The target is a DUF6894 family protein from Phenylobacterium sp. Its modelled binding site spans a helical face, neighbouring strands and a loop, and the binder is a nanobody (VHH).

Target sequence: MARYYFHAENGRRVVDEQGSDYENDAAARHAALRLLCEMLPMMEQHLWRGRPARVLVTNAAQEEVFVLTVEATASDI

Starting nanobody: QVQLQESGGGLVQAGGSLRLSCAASGSISSSNFTTWYRQAPGKQREWVATMWGDGDLDYASSVEGRFTLSRDNAKNTVYLQMNSLKPEDTAVYYCNLLVGPKGYWGQGTQVTVSS

All structures and outcomes here are a computer model's predictions, not laboratory measurements. Numbering is sequential along each chain, not by an antibody scheme.

At the start, the binder's T35, W47 and T50 gather around target M42. Binder F33 and W52 meet target V14, binder D54 and D56 form salt bridges with target R12, and binder D58 hydrogen-bonds to target H46. In CDR3, L98 rests against target L35 and E38, and P101 against target F6, S20, Y22 and A31. Each design makes replacements in the parent, the best binder so far.

## Design 1: G100Y

What does G100Y do in CDR3? The design scores below the parent, which is kept. The glycine only grazes target F6, D16 and L35, and with tyrosine the model cannot place the binder reliably. The ring may lack room, or the loop may need glycine's backbone freedom.

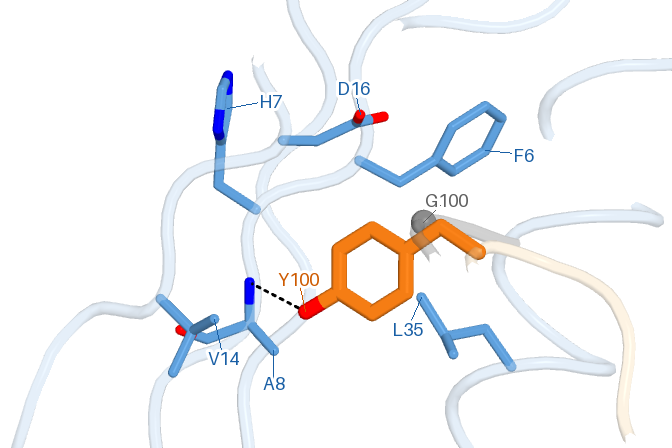
G100Y, with the old side chain in gray, the new one in orange and target residues, including F6, D16 and L35, in blue. These views use one predicted model apiece and draw its polar contacts as dashes; the discussion ignores those that don't recur across predictions.

## Design 2: F33L/W52S/K102P

How does F33L/W52S/K102P, one replacement in each CDR, fare? By the model, it is far less likely to bind, and it is dropped. In the parent, F33 contacts target A8 and V14, W52 contacts target N10, V14 and M43, and K102 brushes target S20. The variant has no dependable docked structure. Lost aromatic surface or a proline-constrained CDR3 could be responsible, but the three effects cannot be separated.

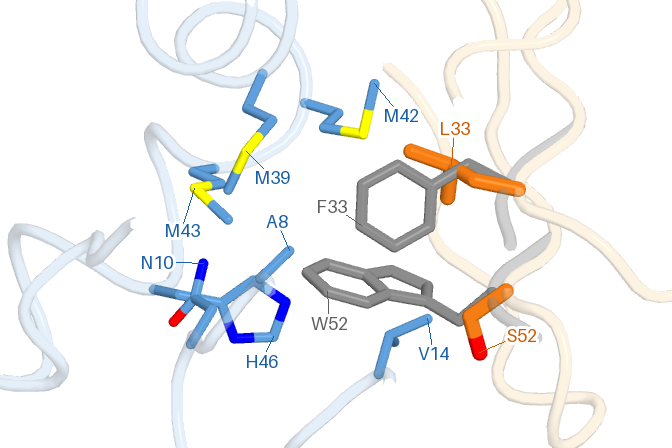
F33L and W52S, laid onto the parent's pose, with target residues including A8, N10, V14 and M43.

## Design 3: Y59H

Does Y59H in CDR2 matter? It scores about level with the parent and is not adopted. Either ring only skims target Q45, which suggests a peripheral position.

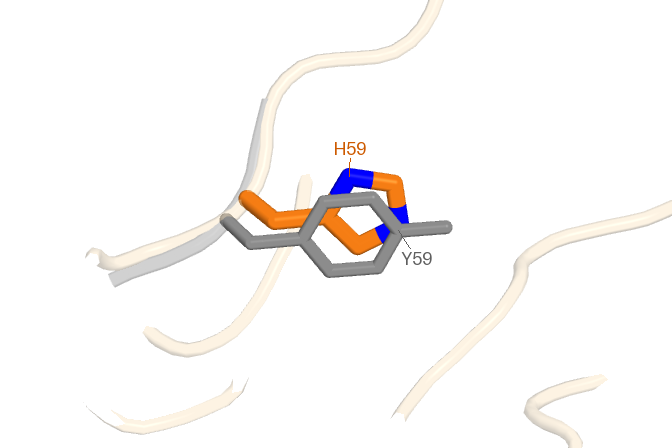
Y59H, with no target residue close enough to be drawn.

## Design 4: D58E

What if D58E lengthens an acidic side chain in CDR2? Predicted binding is essentially unchanged, so D58 stays. Both acids lie against target H46 and hydrogen-bond to it, so the extra carbon appears to be tolerated. A new contact between binder Y37 and target P41 brings no evident gain.

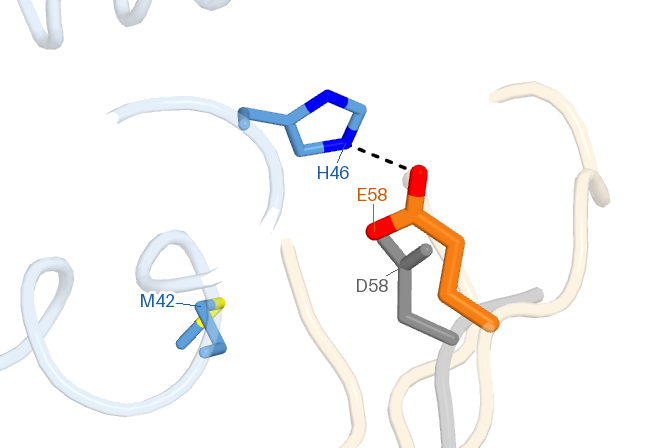
D58E with target M42 and H46.

## Design 5: V99Y

How does CDR3 respond to V99Y? The design and its parent score about alike, and valine is retained. Tyrosine, like valine, makes only glancing contact with target Q18, so its extra surface seems to go unused. Binder F33 also loses touch with target V14.

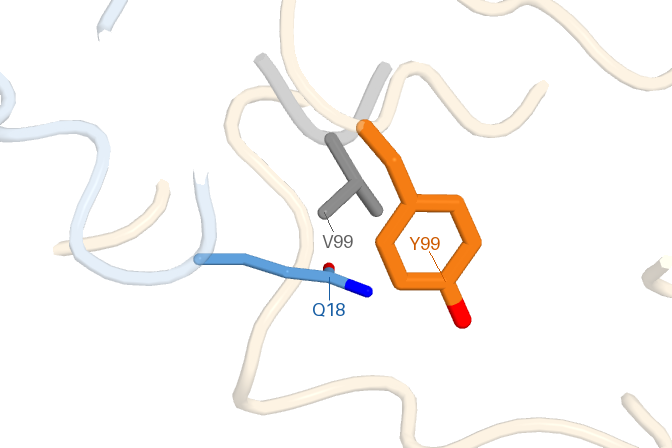
V99Y with target Q18.

## Design 6: W52N

What follows when W52N puts a small amide in CDR2? The model finds binding about as likely as before, and the parent stands. Tryptophan reaches target N10, V14 and M43, whereas asparagine reaches only V14. The contacts do not explain why this costs so little, but the large ring appears dispensable in this parent.

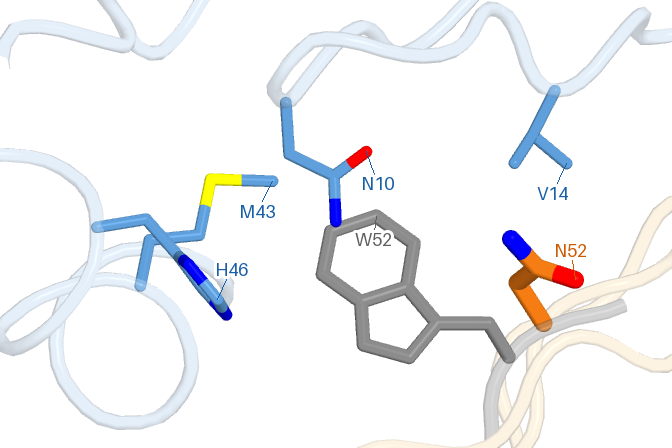
W52N with target N10, V14, M43 and H46.

## Design 7: D54E/G100K/P101W

Where does D54E/G100K/P101W, spanning CDR2 and CDR3, land? It scores below the parent and is set aside. The replacements affect the salt bridge from D54 to target R12, the glycine near target F6, and the proline nestled against target F6, S20, Y22 and A31. The new binding geometry is uncertain. Two bulky residues may crowd CDR3, though no single replacement can be blamed.

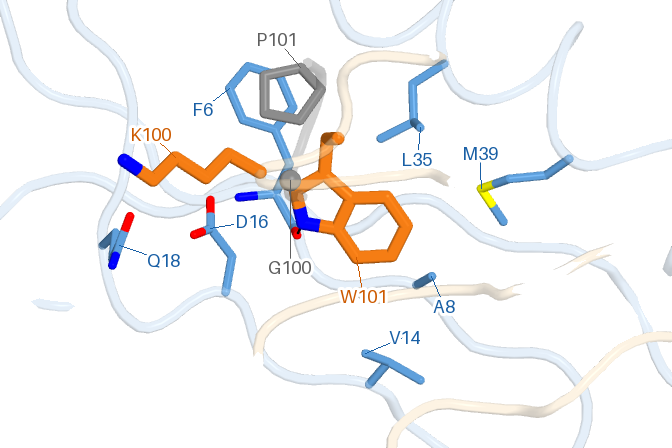
P101W and G100K with target residues including F6, D16, Q18 and L35.

## Design 8: L98I

What comes of L98I in CDR3? It scores above the parent and becomes the new parent. Both isomers contact L35 and E38 on the target's helical face, so the contacts alone do not account for the gain. Branching nearer the backbone may suit the surface or steady the loop.

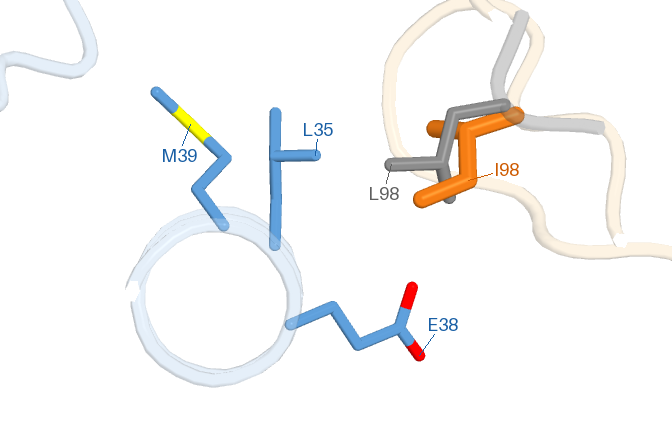
L98I with target L35, E38 and M39.

## Design 9: G53N

How does adding a side chain to CDR2 with G53N turn out? The design is less likely to bind, by the model, so glycine remains. Asparagine settles against target V14, which glycine only brushes. Binder S31 also gains a hydrogen bond to the backbone of target V15, and binder Y37 meets target P41. These added contacts leave the decline unexplained; perhaps the CDR2 turn favors glycine.

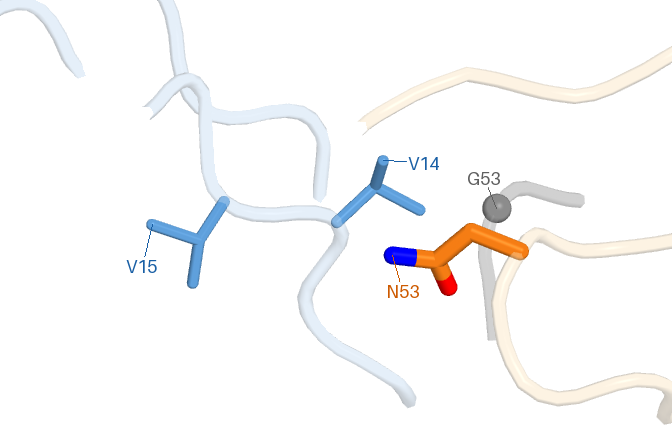
G53N with target V14 and V15.

## Design 10: G100H

What happens with G100H in CDR3? It scores far below the parent and is discarded. Glycine's light contact with target F6, D16 and L35 gives way to a complex the model cannot settle on. Tyrosine, histidine and, in combination, lysine have all fared poorly here, suggesting a need for glycine's small size or flexibility.

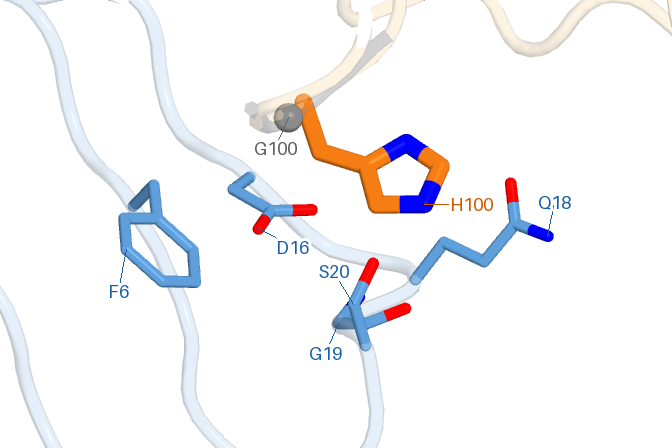
G100H with target F6, D16, Q18, G19 and S20.

## Design 11: D58G

What is the effect of removing a CDR2 side chain with D58G? The result scores below the parent, which keeps D58. Glycine loses both the hydrogen bond and the close fit with target H46, and binder D56 no longer rests against target R12. New contacts from binder S31 to target V15 apparently do not compensate. Since glutamate keeps the H46 bond and scores level, that interaction probably matters.

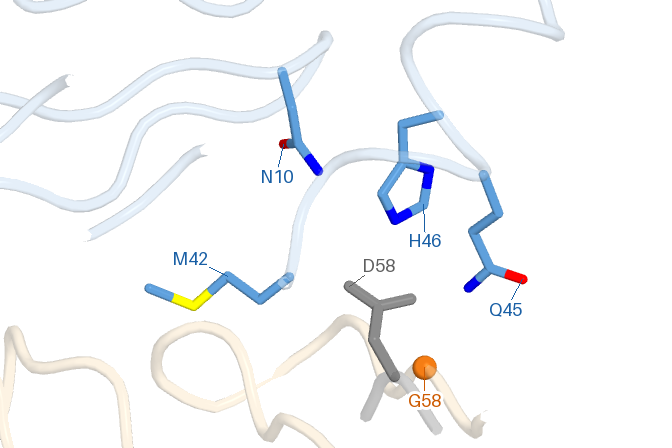
D58G with target N10, M42, Q45 and H46.

## Design 12: I98H

How does a polar ring in CDR3, from I98H, compare? By the model, this design is more likely to bind, and H98 is carried forward. Isoleucine simply lies against target L35 and E38, while histidine keeps the L35 contact and hydrogen-bonds to E38. It plausibly suits a spot where a hydrophobic residue adjoins an acid. The gain comes even though binder D56 stops leaning on target R12.

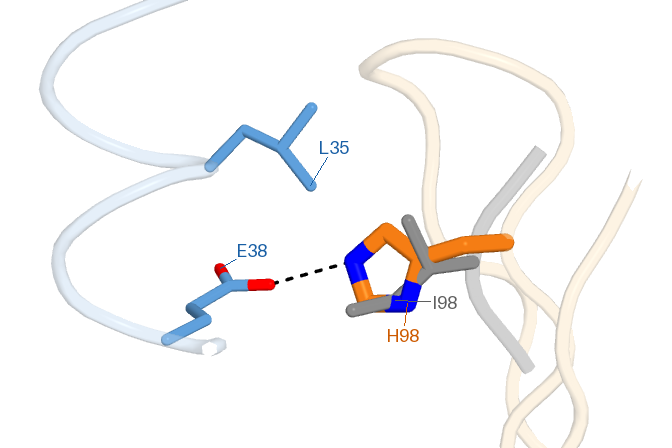
I98H with target L35 and E38.

## Design 13: V99Y

What does V99Y do now that binder H98 is its neighbour? It again scores about the same as the parent and is not kept. Valine now sits firmly against target Q18, and tyrosine does likewise, while binder P101 loses contact with target S20. The larger side chain offers no predicted advantage in either background.

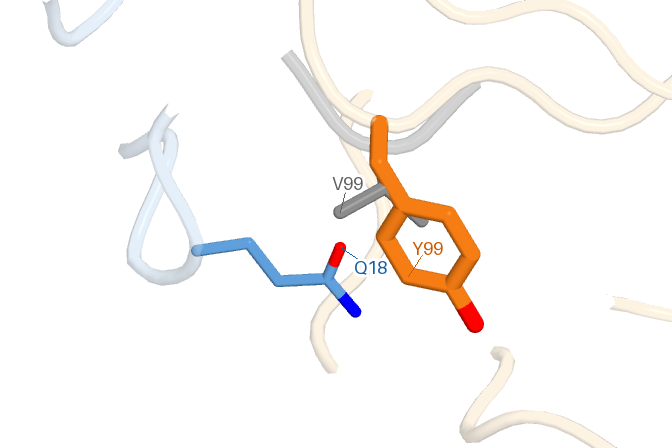
V99Y beside target Q18.

## Design 14: S31M/F33L/G103A

What does S31M/F33L/G103A, across CDR1 and CDR3, produce? The design scores above the parent and takes its place. Binder S31 contacts target E17, but methionine finds no lasting partner. Binder F33, by now against target L35 and M42, becomes a leucine that only skims L35 and M39. Alanine at 103 brushes target E38, where glycine has no consistent contact.

Hydrogen bonds appear elsewhere in CDR1: S29 bonds to target Q18, and N32 to the backbone of target V15. The loop may have resettled favorably, but no single replacement can be credited. F33L also occurs in design 2, so one replacement can belong to designs with opposite outcomes.

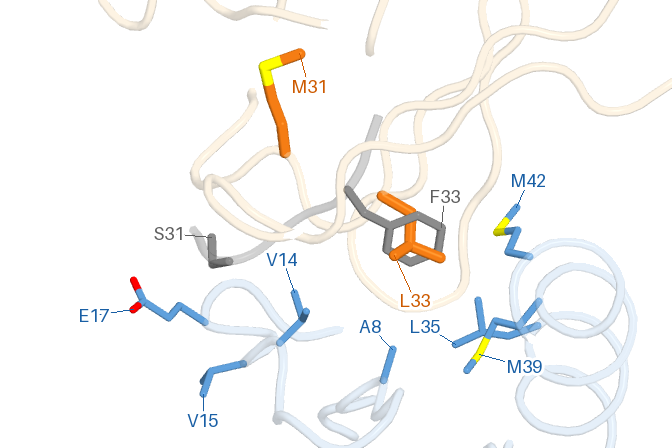
F33L and S31M with target residues including V15, E17, L35, M39 and M42.

## Design 15: H98L

What if H98L restores the starting residue in CDR3? Binding becomes far less likely, by the model, so histidine stays. Leucine touches target E38 but cannot hydrogen-bond through its side chain, and the L35 contact disappears. Binder N32 loses its bond to target V15 and binder V99 its contact with target Q18, although binder D54 regains a salt bridge with target R12. Histidine may therefore help position both CDR1 and CDR3.

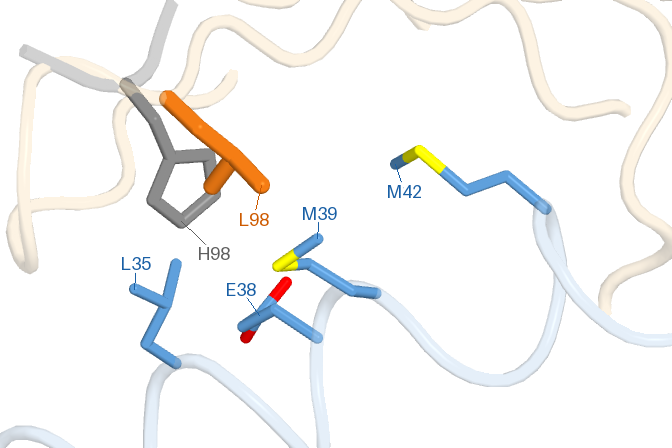
H98L with target L35, E38, M39 and M42.

## Design 16: L57T

How does L57T in CDR2 play out? It scores below the parent and is not taken up. Neither residue contacts the target consistently, but binder T35 loses touch with target M42, while binder D54 gains a salt bridge with target R12. The effect is probably indirect, perhaps through leucine's support of the CDR2 shape.

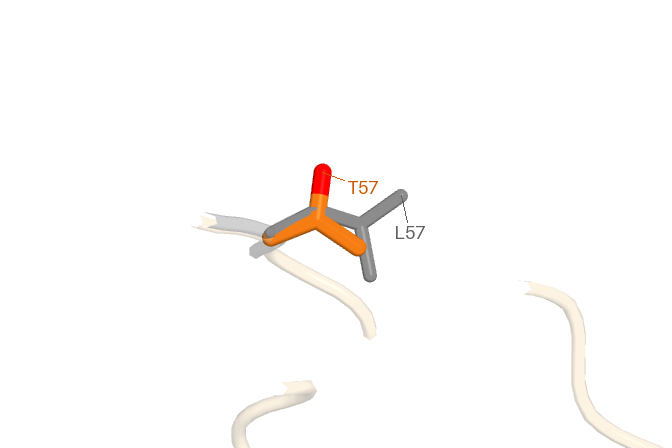
L57T, with no target residue near enough to be shown.

## What the target wants

The best design overall is design 14, which carries S31M/F33L/L98H/G103A relative to the starting nanobody. It scores far above the start, and its interface is predicted with confidence.

Final nanobody: QVQLQESGGGLVQAGGSLRLSCAASGSISSMNLTTWYRQAPGKQREWVATMWGDGDLDYASSVEGRFTLSRDNAKNTVYLQMNSLKPEDTAVYYCNLHVGPKAYWGQGTQVTVSS

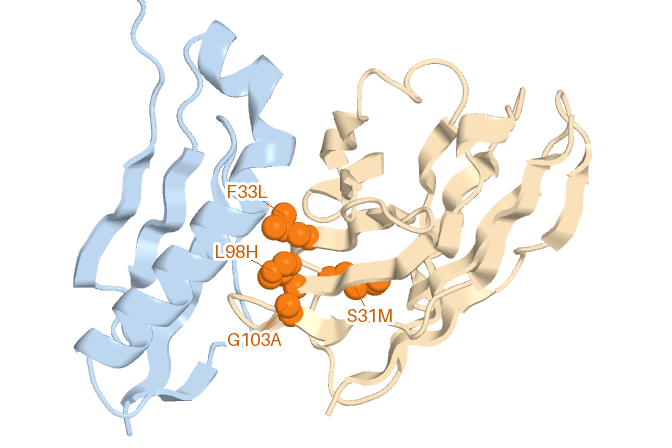
The final complex, with the target in pale blue, the binder in pale orange and side chains that differ from the start as orange spheres.

The predictions favor side chains that combine close contact with a hydrogen bond at two binder positions: histidine at 98, facing target L35 and E38, and aspartate or glutamate at 58, facing target H46. Further polar links join binder S29, N32 and D56 to target Q18, V15 and R12, respectively. Binder T35, W47 and T50 enclose target M42, and the compact P101 fits against target F6 and Y22, although none of these supporting residues is replaced on its own.

There is some latitude at binder 52, where tryptophan makes broad contact but asparagine scores similarly in the starting background. Position 59 accepts tyrosine or histidine, and 99 valine or tyrosine. The predictions argue against bulky residues at 100, asparagine in place of G53, threonine in place of L57, glycine at 58 and a return to leucine at 98.